Minibinder variants against a bacterial tetratricopeptide repeat protein

The target was a tetratricopeptide repeat protein from bacteria, possibly a single domain of it, with this sequence: MSYTLFARALIVAGAMSLGAASAHAEEVAGYVKDLYHGWAHVRYEVDAKEQEKGYQNLKGQADQAVDAHPEDPNVWIWKGVITSTYAGAKGGLKALSLVKEARDCFEKAMALNANAFGGSAYTSLGALYYQVPGWPLSFGDDKEAGKLLRKGLEINPDGIDANFFYGDYLREQGDLKQAKLYLEKALQATPRPDRQVADAGRRGEIQALLKKMK

The starting design was a 64-residue minibinder: MSDRKRRKLEAQEFMAGYLAFMFKSLDEAEEAGASEEAVERLLNAHLDFIYDYLREVLKGIIPF

The predicted pose of the binder on its target:
Amino acid sequence: MSYTLFARALIVAGAMSLGAASAHAEEVAGYVKDLYHGWAHVRYEVDAKEQEKGYQNLKGQADQAVDAHPEDPNVWIWKGVITSTYAGAKGGLKALSLVKEARDCFEKAMALNANAFGGSAYTSLGALYYQVPGWPLSFGDDKEAGKLLRKGLEINPDGIDANFFYGDYLREQGDLKQAKLYLEKALQATPRPDRQVADAGRRGEIQALLKKMK
Amino acid sequence: MSDRKRRKLEAQEFMAGYLAFMFKSLDEAEEAGASEEAVERLLNAHLDFIYDYLREVLKGIIPF
């Protein structure tokens, strides 16, 4: 019997919703943009055999960014995302420590500003909880995942990632009817400015999941 | 239940069972009169197996 756990790297992405209101959109700092552009590039534009090294380099960059800007919740979110994705690409025993580090990053971001980056810390941490194994291997917990993912949806109800991860969570729980509704809602999300590569990649993943659920 | 969730639960169950087996194995060695050094070597063999199992389960399962 093949024991295949931790198989899927955490695919976590934050979304900044610009809302329909004429609001003062806070400009995302350049060092945060560098991280999420780099992440989308490695995730969706780099060959699979080179992705682990790409995430490793990005993690070094994210480590430097949190050292320089420890008060910015967005940098903690993106270090968490990069570390989660690196854990999936790396695999093995190192993945166990990397996912704990990613959880710590998301918790730090929430302590600084729970609503930062469209609630991405909630969505990302919730994704960790349903994707990592539970006791005795790691901290995975499907009930905690559901709570966190619903909180991410409260903050960002129309975001592509909040709907994608909750839909994927429901699919893993076996609730295929509700999973389809959330995955289809994710496809209706407004394209995010400055995140075209990530949007295209996520939409492709959503479409592939929906096709498998027919 | 998804296939990924099933595999995750199977590995959790296997490792929980292996931990129980490990402690039973150590207890039986002590009851049979094994030296403290021999029990320690048996523990280390179990820990080596756990390490190799986790490395295999967590590493080699994802086609990327």
């Amino acid at each position: 019997m093949s024991y295949t756990l931790f198989a899927r790297a955490l695919i976590v992405a934050g979304a900044m919703s610009l809302g329909a209101a004429s609001a003062h959109a806070e400009e995302v700092a350049g060092y945060v943009k560098d991280l999420y552009h780099g992440w989308a590039h490695v995730r969706y534009e780099v060959d699979a055999k080179e992705q682990e090294k790409g995430y490793q380099n990005l993690k070094g960059q994210a480590d430097q960014a949190v050292d320089a800007h420890p008060e910015d919740p967005n940098v903690w979110i993106w270090k968490g995302v990069i570390t989660s994705t690196y854990a999936g690409a790396k695999g093995g025993l190192k993945a166990l420590s990397l996912v704990k580090e990613a959880r710590d990053c998301f918790e730090k971001a929430m302590a600084l500003n729970a609503n930062a980056f469209g609630g991405s810390a909630y969505t990302s941490l919730g994704a960790l909880y349903y994707q990592v194994p539970g006791w005795p291997l790691s901290f995975g917990d499907d009930k905690e995942a559901g709570k966190l993912l619903r909180k991410g949806l409260e903050i960002n109800p129309d975001g592509i990632d909040a709907n994608f991860f909750y839909g994927d969570y429901l699919r893993e729980q076996g609730d295929l009817k509700q999973a389809k509704l959330y995955l289809e809602k994710a496809l209706q999300a407004t394209p995010r400015p400055d995140r075209q590569v990530a949007d295209a990649g996520r939409r492709g993943e959503i479409q592939a999941l929906l096709k498998k659920m027919k | 239940m998804s296939d990924r969730k099933r595999r995750k639960l199977e590995a959790q169950e296997f490792m929980a069972g292996y931990l129980a087996f490990m402690f039973k194995s150590l207890d039986e060695a002590e009851e049979a009169g094994a030296s403290e050094e021999a029990v320690e070597r048996l523990l280390n063999a179990h820990l080596d197996f756990i390490y190799d199992y986790l490395r295999e389960v967590l590493k080699g399962i994802i086609p990327f």

All structures and effects on binding described here were computed, each outcome being a judgment of a predicted interface rather than a measurement.

For the R55K variant, the interface with the target was predicted to bind about as well as that of the starting design. Arg55, in the binder's second helix, only grazed target Gly92, and lysine made no lasting contact. The exchange kept the positive charge and apparently gave up little, and the starting design remained the running best.

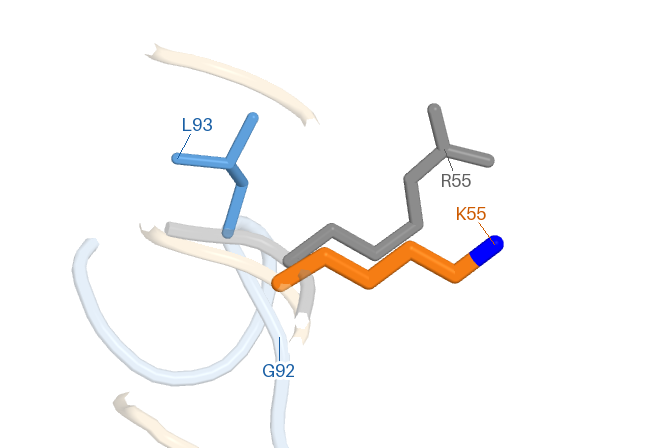
R55K is shown with target Gly92 and Leu93, the old side chain in gray, the new one in orange and the target's residues in blue. Throughout, dashed lines are the polar contacts of just the one model drawn; the text follows the consensus of the predictions, so the two can differ.

For the binder carrying Y53V, the modelled association with the target was on par with the running best. Neither the aromatic tyrosine nor the smaller valine engaged the target from this second-helix position. Elsewhere, binder Ser2 gained a hydrogen bond to target Glu172, and binder Lys8 and Phe64 settled against target Val132 and Phe165, respectively. These additions brought no clear advantage, and the mutation was not kept.

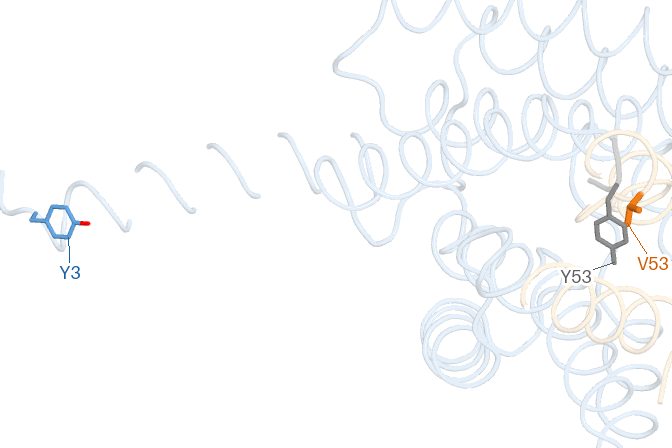
Y53V is shown with target Tyr3.

R7K was expected to leave the binder holding the target about as tightly as before. Position 7 lies in the binder's first helix, where neither arginine nor lysine made a stable target contact. That probably explains the indifference to this conservative exchange, and Arg7 stayed.

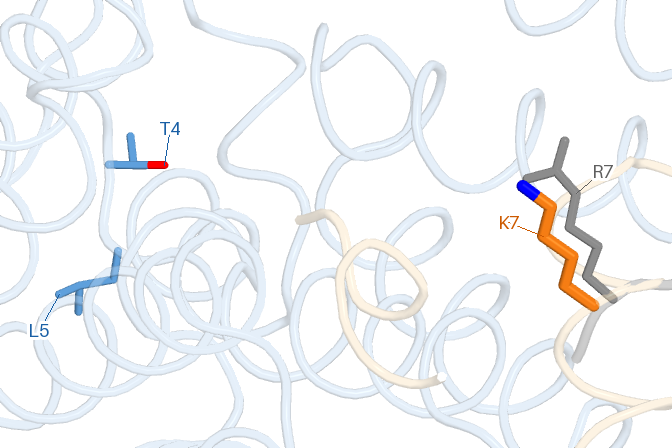
R7K is shown with target Thr4 and Leu5.

I61W, compared with the running best, was predicted to preserve affinity for the target. Ile61, in the binder's C-terminal loop, had no consistent partner, whereas the larger tryptophan reached target Gln131, Val132 and Pro133. Meanwhile, binder Lys5 lost its hydrogen bond to target Gln173. The gain and loss may have offset each other, and the candidate was set aside.

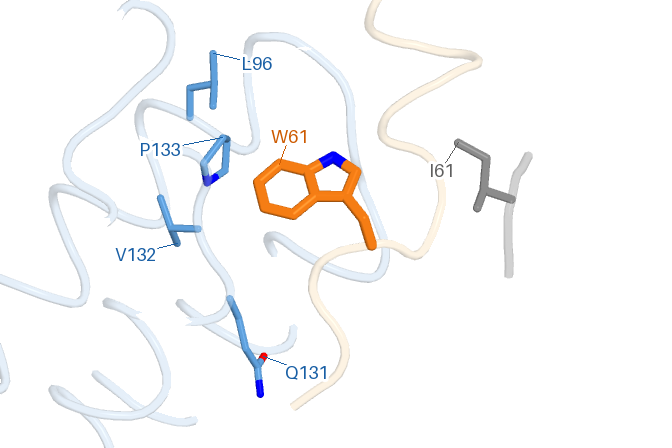
I61W is shown with target Leu96, Gln131, Val132 and Pro133, the old binder laid onto the new pose.

For the Q12L variant, the interface was predicted to bind worse than that of the running best. Gln12, in the binder's first helix, lay against target Pro133 and Gly134 and hydrogen-bonded to the Gly134 backbone. Leucine is similar in size, but its side chain cannot form that bond, a plausible reason for the decline. The variant could not be placed reliably on the target and was dropped.

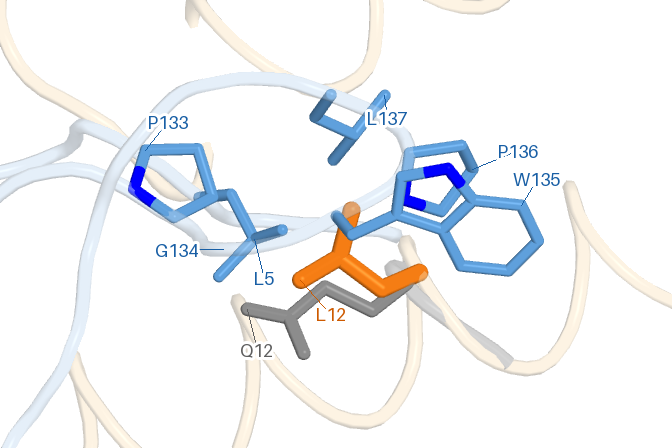
Q12L is laid onto the earlier pose, with target residues including Pro133, Gly134 and Trp135.

With I61R, the computed association was disfavored relative to the running best. Binder Ile61 had no persistent contact to lose, and the arginine variant had no dependable pose, so the contacts do not explain the result. Since tryptophan had been tolerated here, the added positive charge is a likelier cause than bulk alone. Ile61 was retained.

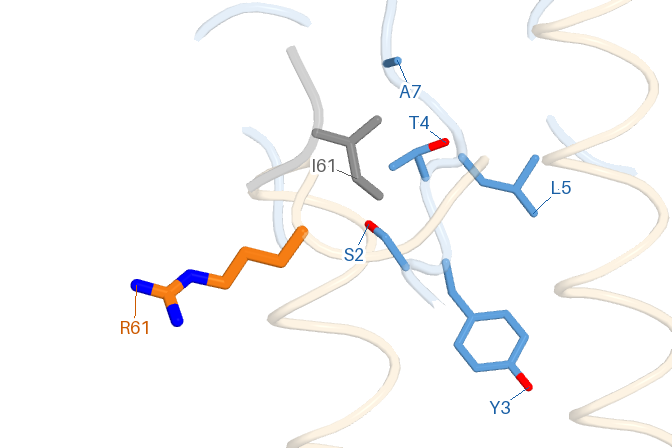
I61R is laid onto the earlier pose, with target Ser2, Tyr3, Thr4, Leu5 and Ala7.

K8E was predicted to leave the binder holding the target far less tightly. From the binder's first helix, Lys8 had hydrogen-bonded to the backbone of target Tyr130 and rested against target Pro133. Glutamate is shorter, carries the opposite charge and cannot donate a hydrogen bond to a backbone carbonyl. Any of these differences could have mattered, but the variant's placement was too uncertain to separate them. The running best kept Lys8.

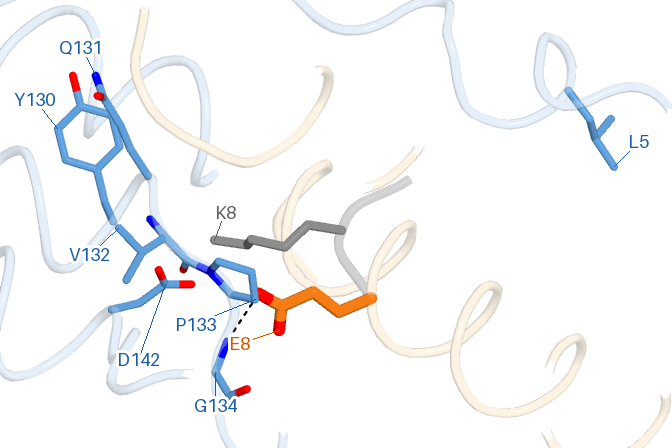
K8E is shown with target residues including Tyr130, Pro133 and Asp142.

Q12F, compared with the running best, was predicted to reduce affinity greatly and was not adopted. No trustworthy pose emerged for this candidate. Like leucine, phenylalanine removed the amide through which binder Gln12 bonded to the backbone of target Gly134, and its rigid ring may also have crowded that target loop. Both replacements suggested that hydrophobic surface was a poor substitute for this polar contact.

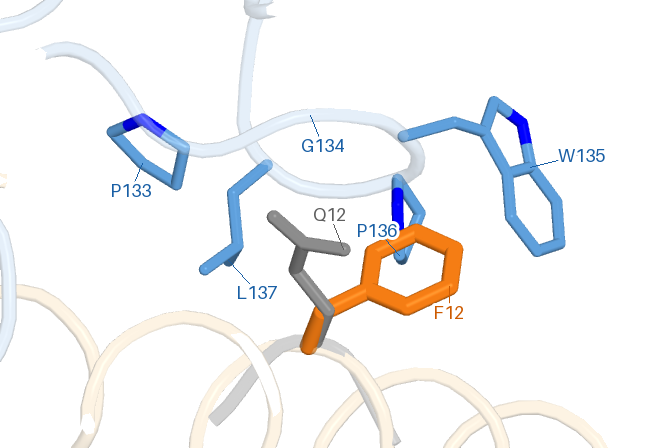
Q12F is laid onto the earlier pose, with target Pro133 through Leu137.

For the R4Y variant, binding was computed to be worse than for the running best. Arg4, near the start of the binder's first helix, had formed a salt bridge with target Glu172. Neutral tyrosine cannot supply that charge pairing, which probably accounts for the loss, although its own contacts could not be established. Arg4 stayed in place.

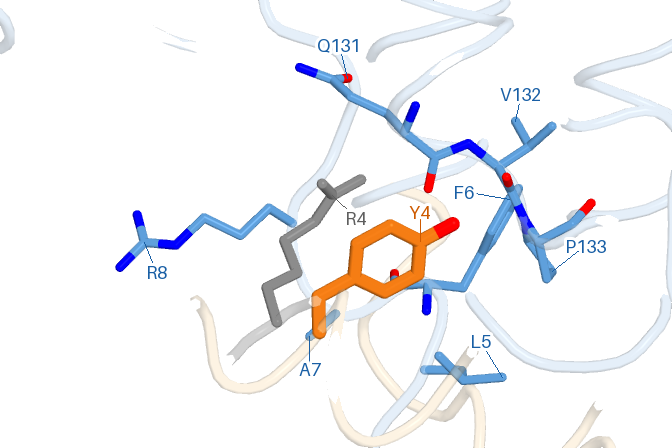
R4Y is laid onto the earlier pose, with target residues including Gln131, Val132 and Pro133.

For the binder carrying Y51D, the predicted association was strongly favored over the running best. Tyr51, in the binder's second helix, had simply leaned on target Leu93. Aspartate kept that contact and added a hydrogen bond to the Leu93 backbone. A short carboxylate is well suited to accepting a bond from an exposed backbone amide near the start of a helix, which may explain the gain.

Around it, binder Ile50 picked up target Leu93 and binder Leu54 picked up target Gly92, while binder Gln12 reached target Trp135. Contacts from binder Met15 to target Pro136 and from binder Leu58 to target Leu96 disappeared. The Y51D design became the running best.

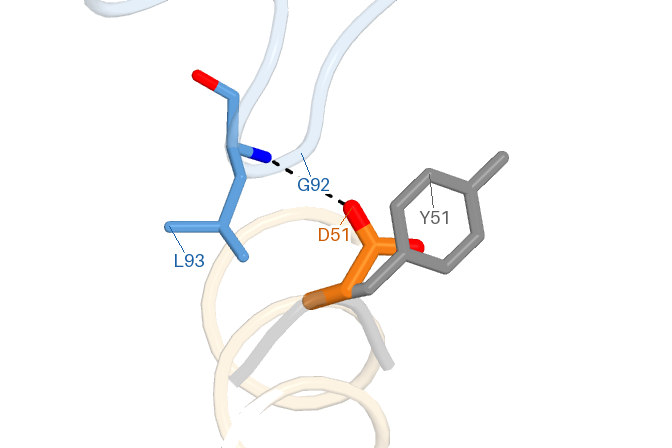
Y51D is shown with target Gly92 and Leu93, the old binder laid onto the new pose.

Added to that design, L54Y was expected to leave the binder much less tightly bound. Leu54, in the binder's second helix, had nestled among target Gly92, Leu93, Leu96 and Leu137. Tyrosine kept Gly92 and Leu137 and formed a backbone-to-backbone hydrogen bond with Gly92, but lost Leu93 and Leu96.

The pose also shifted. Binder Ser2 and Lys5 lost their respective hydrogen bonds to target Glu172 and Gln173, and binder Ala16 left target Trp135, while binder Arg4 met target Gln131 and binder Met15 regained target Pro136. The larger, more polar ring probably fitted this leucine-rich patch poorly, and Leu54 was retained.

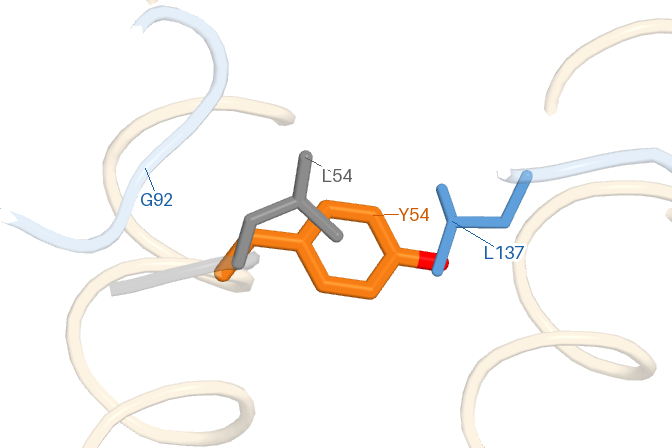
L54Y is shown with target Gly92 and Leu137, the old binder laid onto the new pose.

I61N, compared with the running best, was predicted to leave affinity about unchanged. Both isoleucine and asparagine merely brushed target Gln131 from the binder's terminal loop. Binder Lys8 gained a salt bridge with target Asp142, and binder Gln12 lost its packing against target Trp135. The position seemed to accept quite different uncharged side chains, and the mutation was not carried forward.

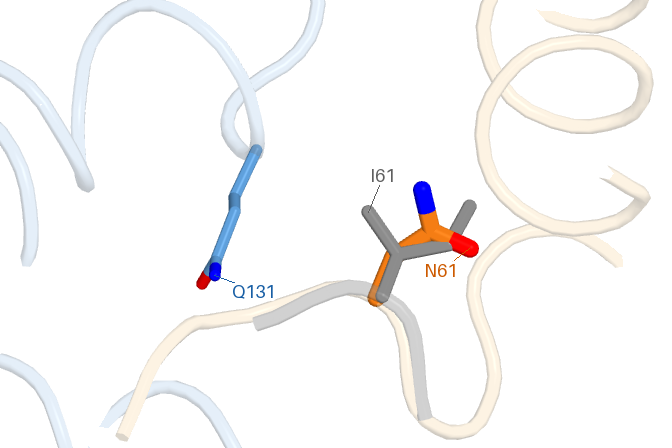
I61N is shown with target Gln131.

For the P63T variant, the interface was predicted to bind far better than that of the running best. Pro63, in the binder's terminal loop, had rested on target Gln131 and hydrogen-bonded through its backbone to target Arg43. With threonine, the backbone bonded to Gln131 instead. Binder Phe64, Arg4 and Lys8 gained contacts with target Ala127, Gln131 and Val132, respectively, while binder Ser2 lost a backbone hydrogen bond with target Glu172.

Replacing proline frees a backbone NH and relaxes the chain's geometry, which may have let the loop seat Phe64 more fully. The benefit could therefore owe more to removing proline than to threonine itself. P63T joined Y51D in the running best.

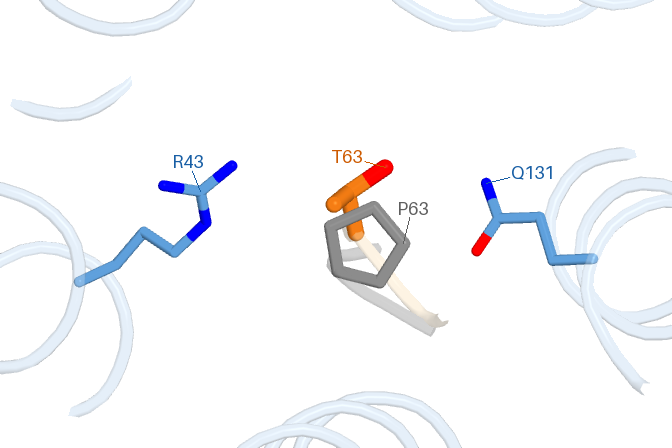
P63T is shown with target Arg43 and Gln131.

For the binder carrying S2D, the modelled association was level with the running best. Ser2, in the binder's N-terminal loop, lay against target Glu172. Aspartate kept that contact and formed a salt bridge with target Arg171, but it also brought its negative charge close to Glu172. Attraction and repulsion may have cancelled, and Ser2 stayed.

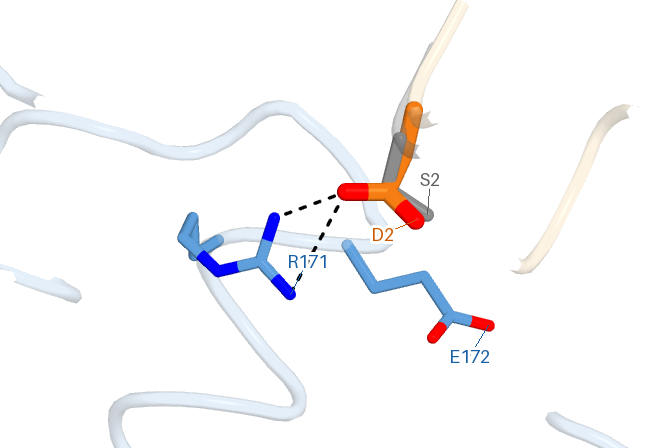
S2D is shown with target Arg171 and Glu172.

F64Q was predicted to leave the binder holding the target less tightly. Phe64, the binder's terminal residue, had occupied a pocket lined by target Val81, Ser84, Phe106, Ser124, Ala127 and Leu128, its backbone bonded to target Arg43 and Arg202. Glutamine hydrogen-bonded to Ser84 and the Ser124 backbone and kept the Arg202 bond, but its packing shrank to Ser124 alone.

Nearby, binder Thr63 gained hydrogen bonds to target Arg43 and Gln131, and binder Ile62 traded target Gly88 for Ser84. Binder Gln12 lost a bond to the backbone of target Trp135, and binder Arg55 lost touch with target Gly91. The new polar contacts apparently could not replace an aromatic ring in a largely hydrophobic pocket, and Phe64 was kept.

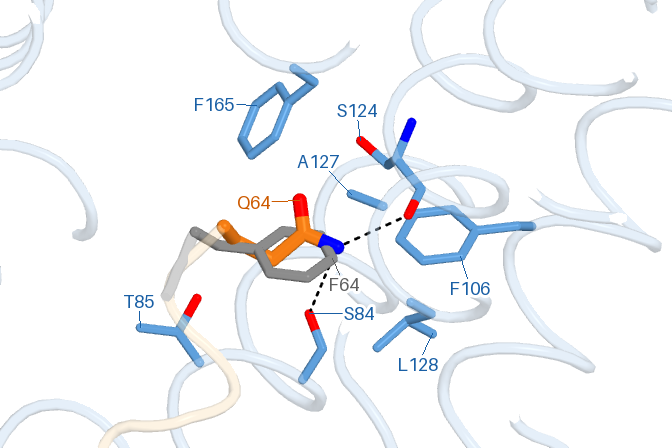
F64Q is shown with target residues including Ser84, Phe106, Ser124, Ala127 and Leu128.

The best design overall carried Y51D and P63T, had a confidently modelled interface and was predicted to bind far better than the start: MSDRKRRKLEAQEFMAGYLAFMFKSLDEAEEAGASEEAVERLLNAHLDFIDDYLREVLKGIITF

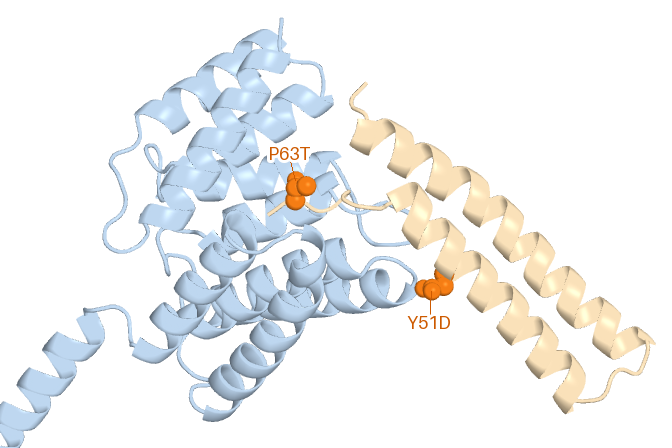
The whole final complex is shown with the target in pale blue, the binder in pale orange and the side chains that differ from the start as orange spheres.

Taken together, the predictions favored a binder whose first helix offered positive and polar side chains: Arg4 for target Asp168 and Glu172, Lys8 for the backbone of target Tyr130, and Gln12 for the backbone of target Gly134 and Trp135. Binder Lys5 paired with target Asp142, and binder Met15, Ala16 and Leu19 covered target Trp135 through Leu137, though these binder positions were not varied. On the second helix, the predictions favored a short hydrogen-bond acceptor at 51 for the backbone of target Leu93, with an aliphatic leucine at 54 beside it. In the terminal loop, they favored threonine over proline at 63 and an aromatic ring at 64 to fill the target's pocket.

They argued against tyrosine at binder positions 4 and 54, charge reversal at 8, hydrophobic replacements at 12, arginine at 61 and polar glutamine at 64. The mutations tried at 2, 7, 53 and 55, and the uncharged ones at 61, made little predicted difference even when they added contacts.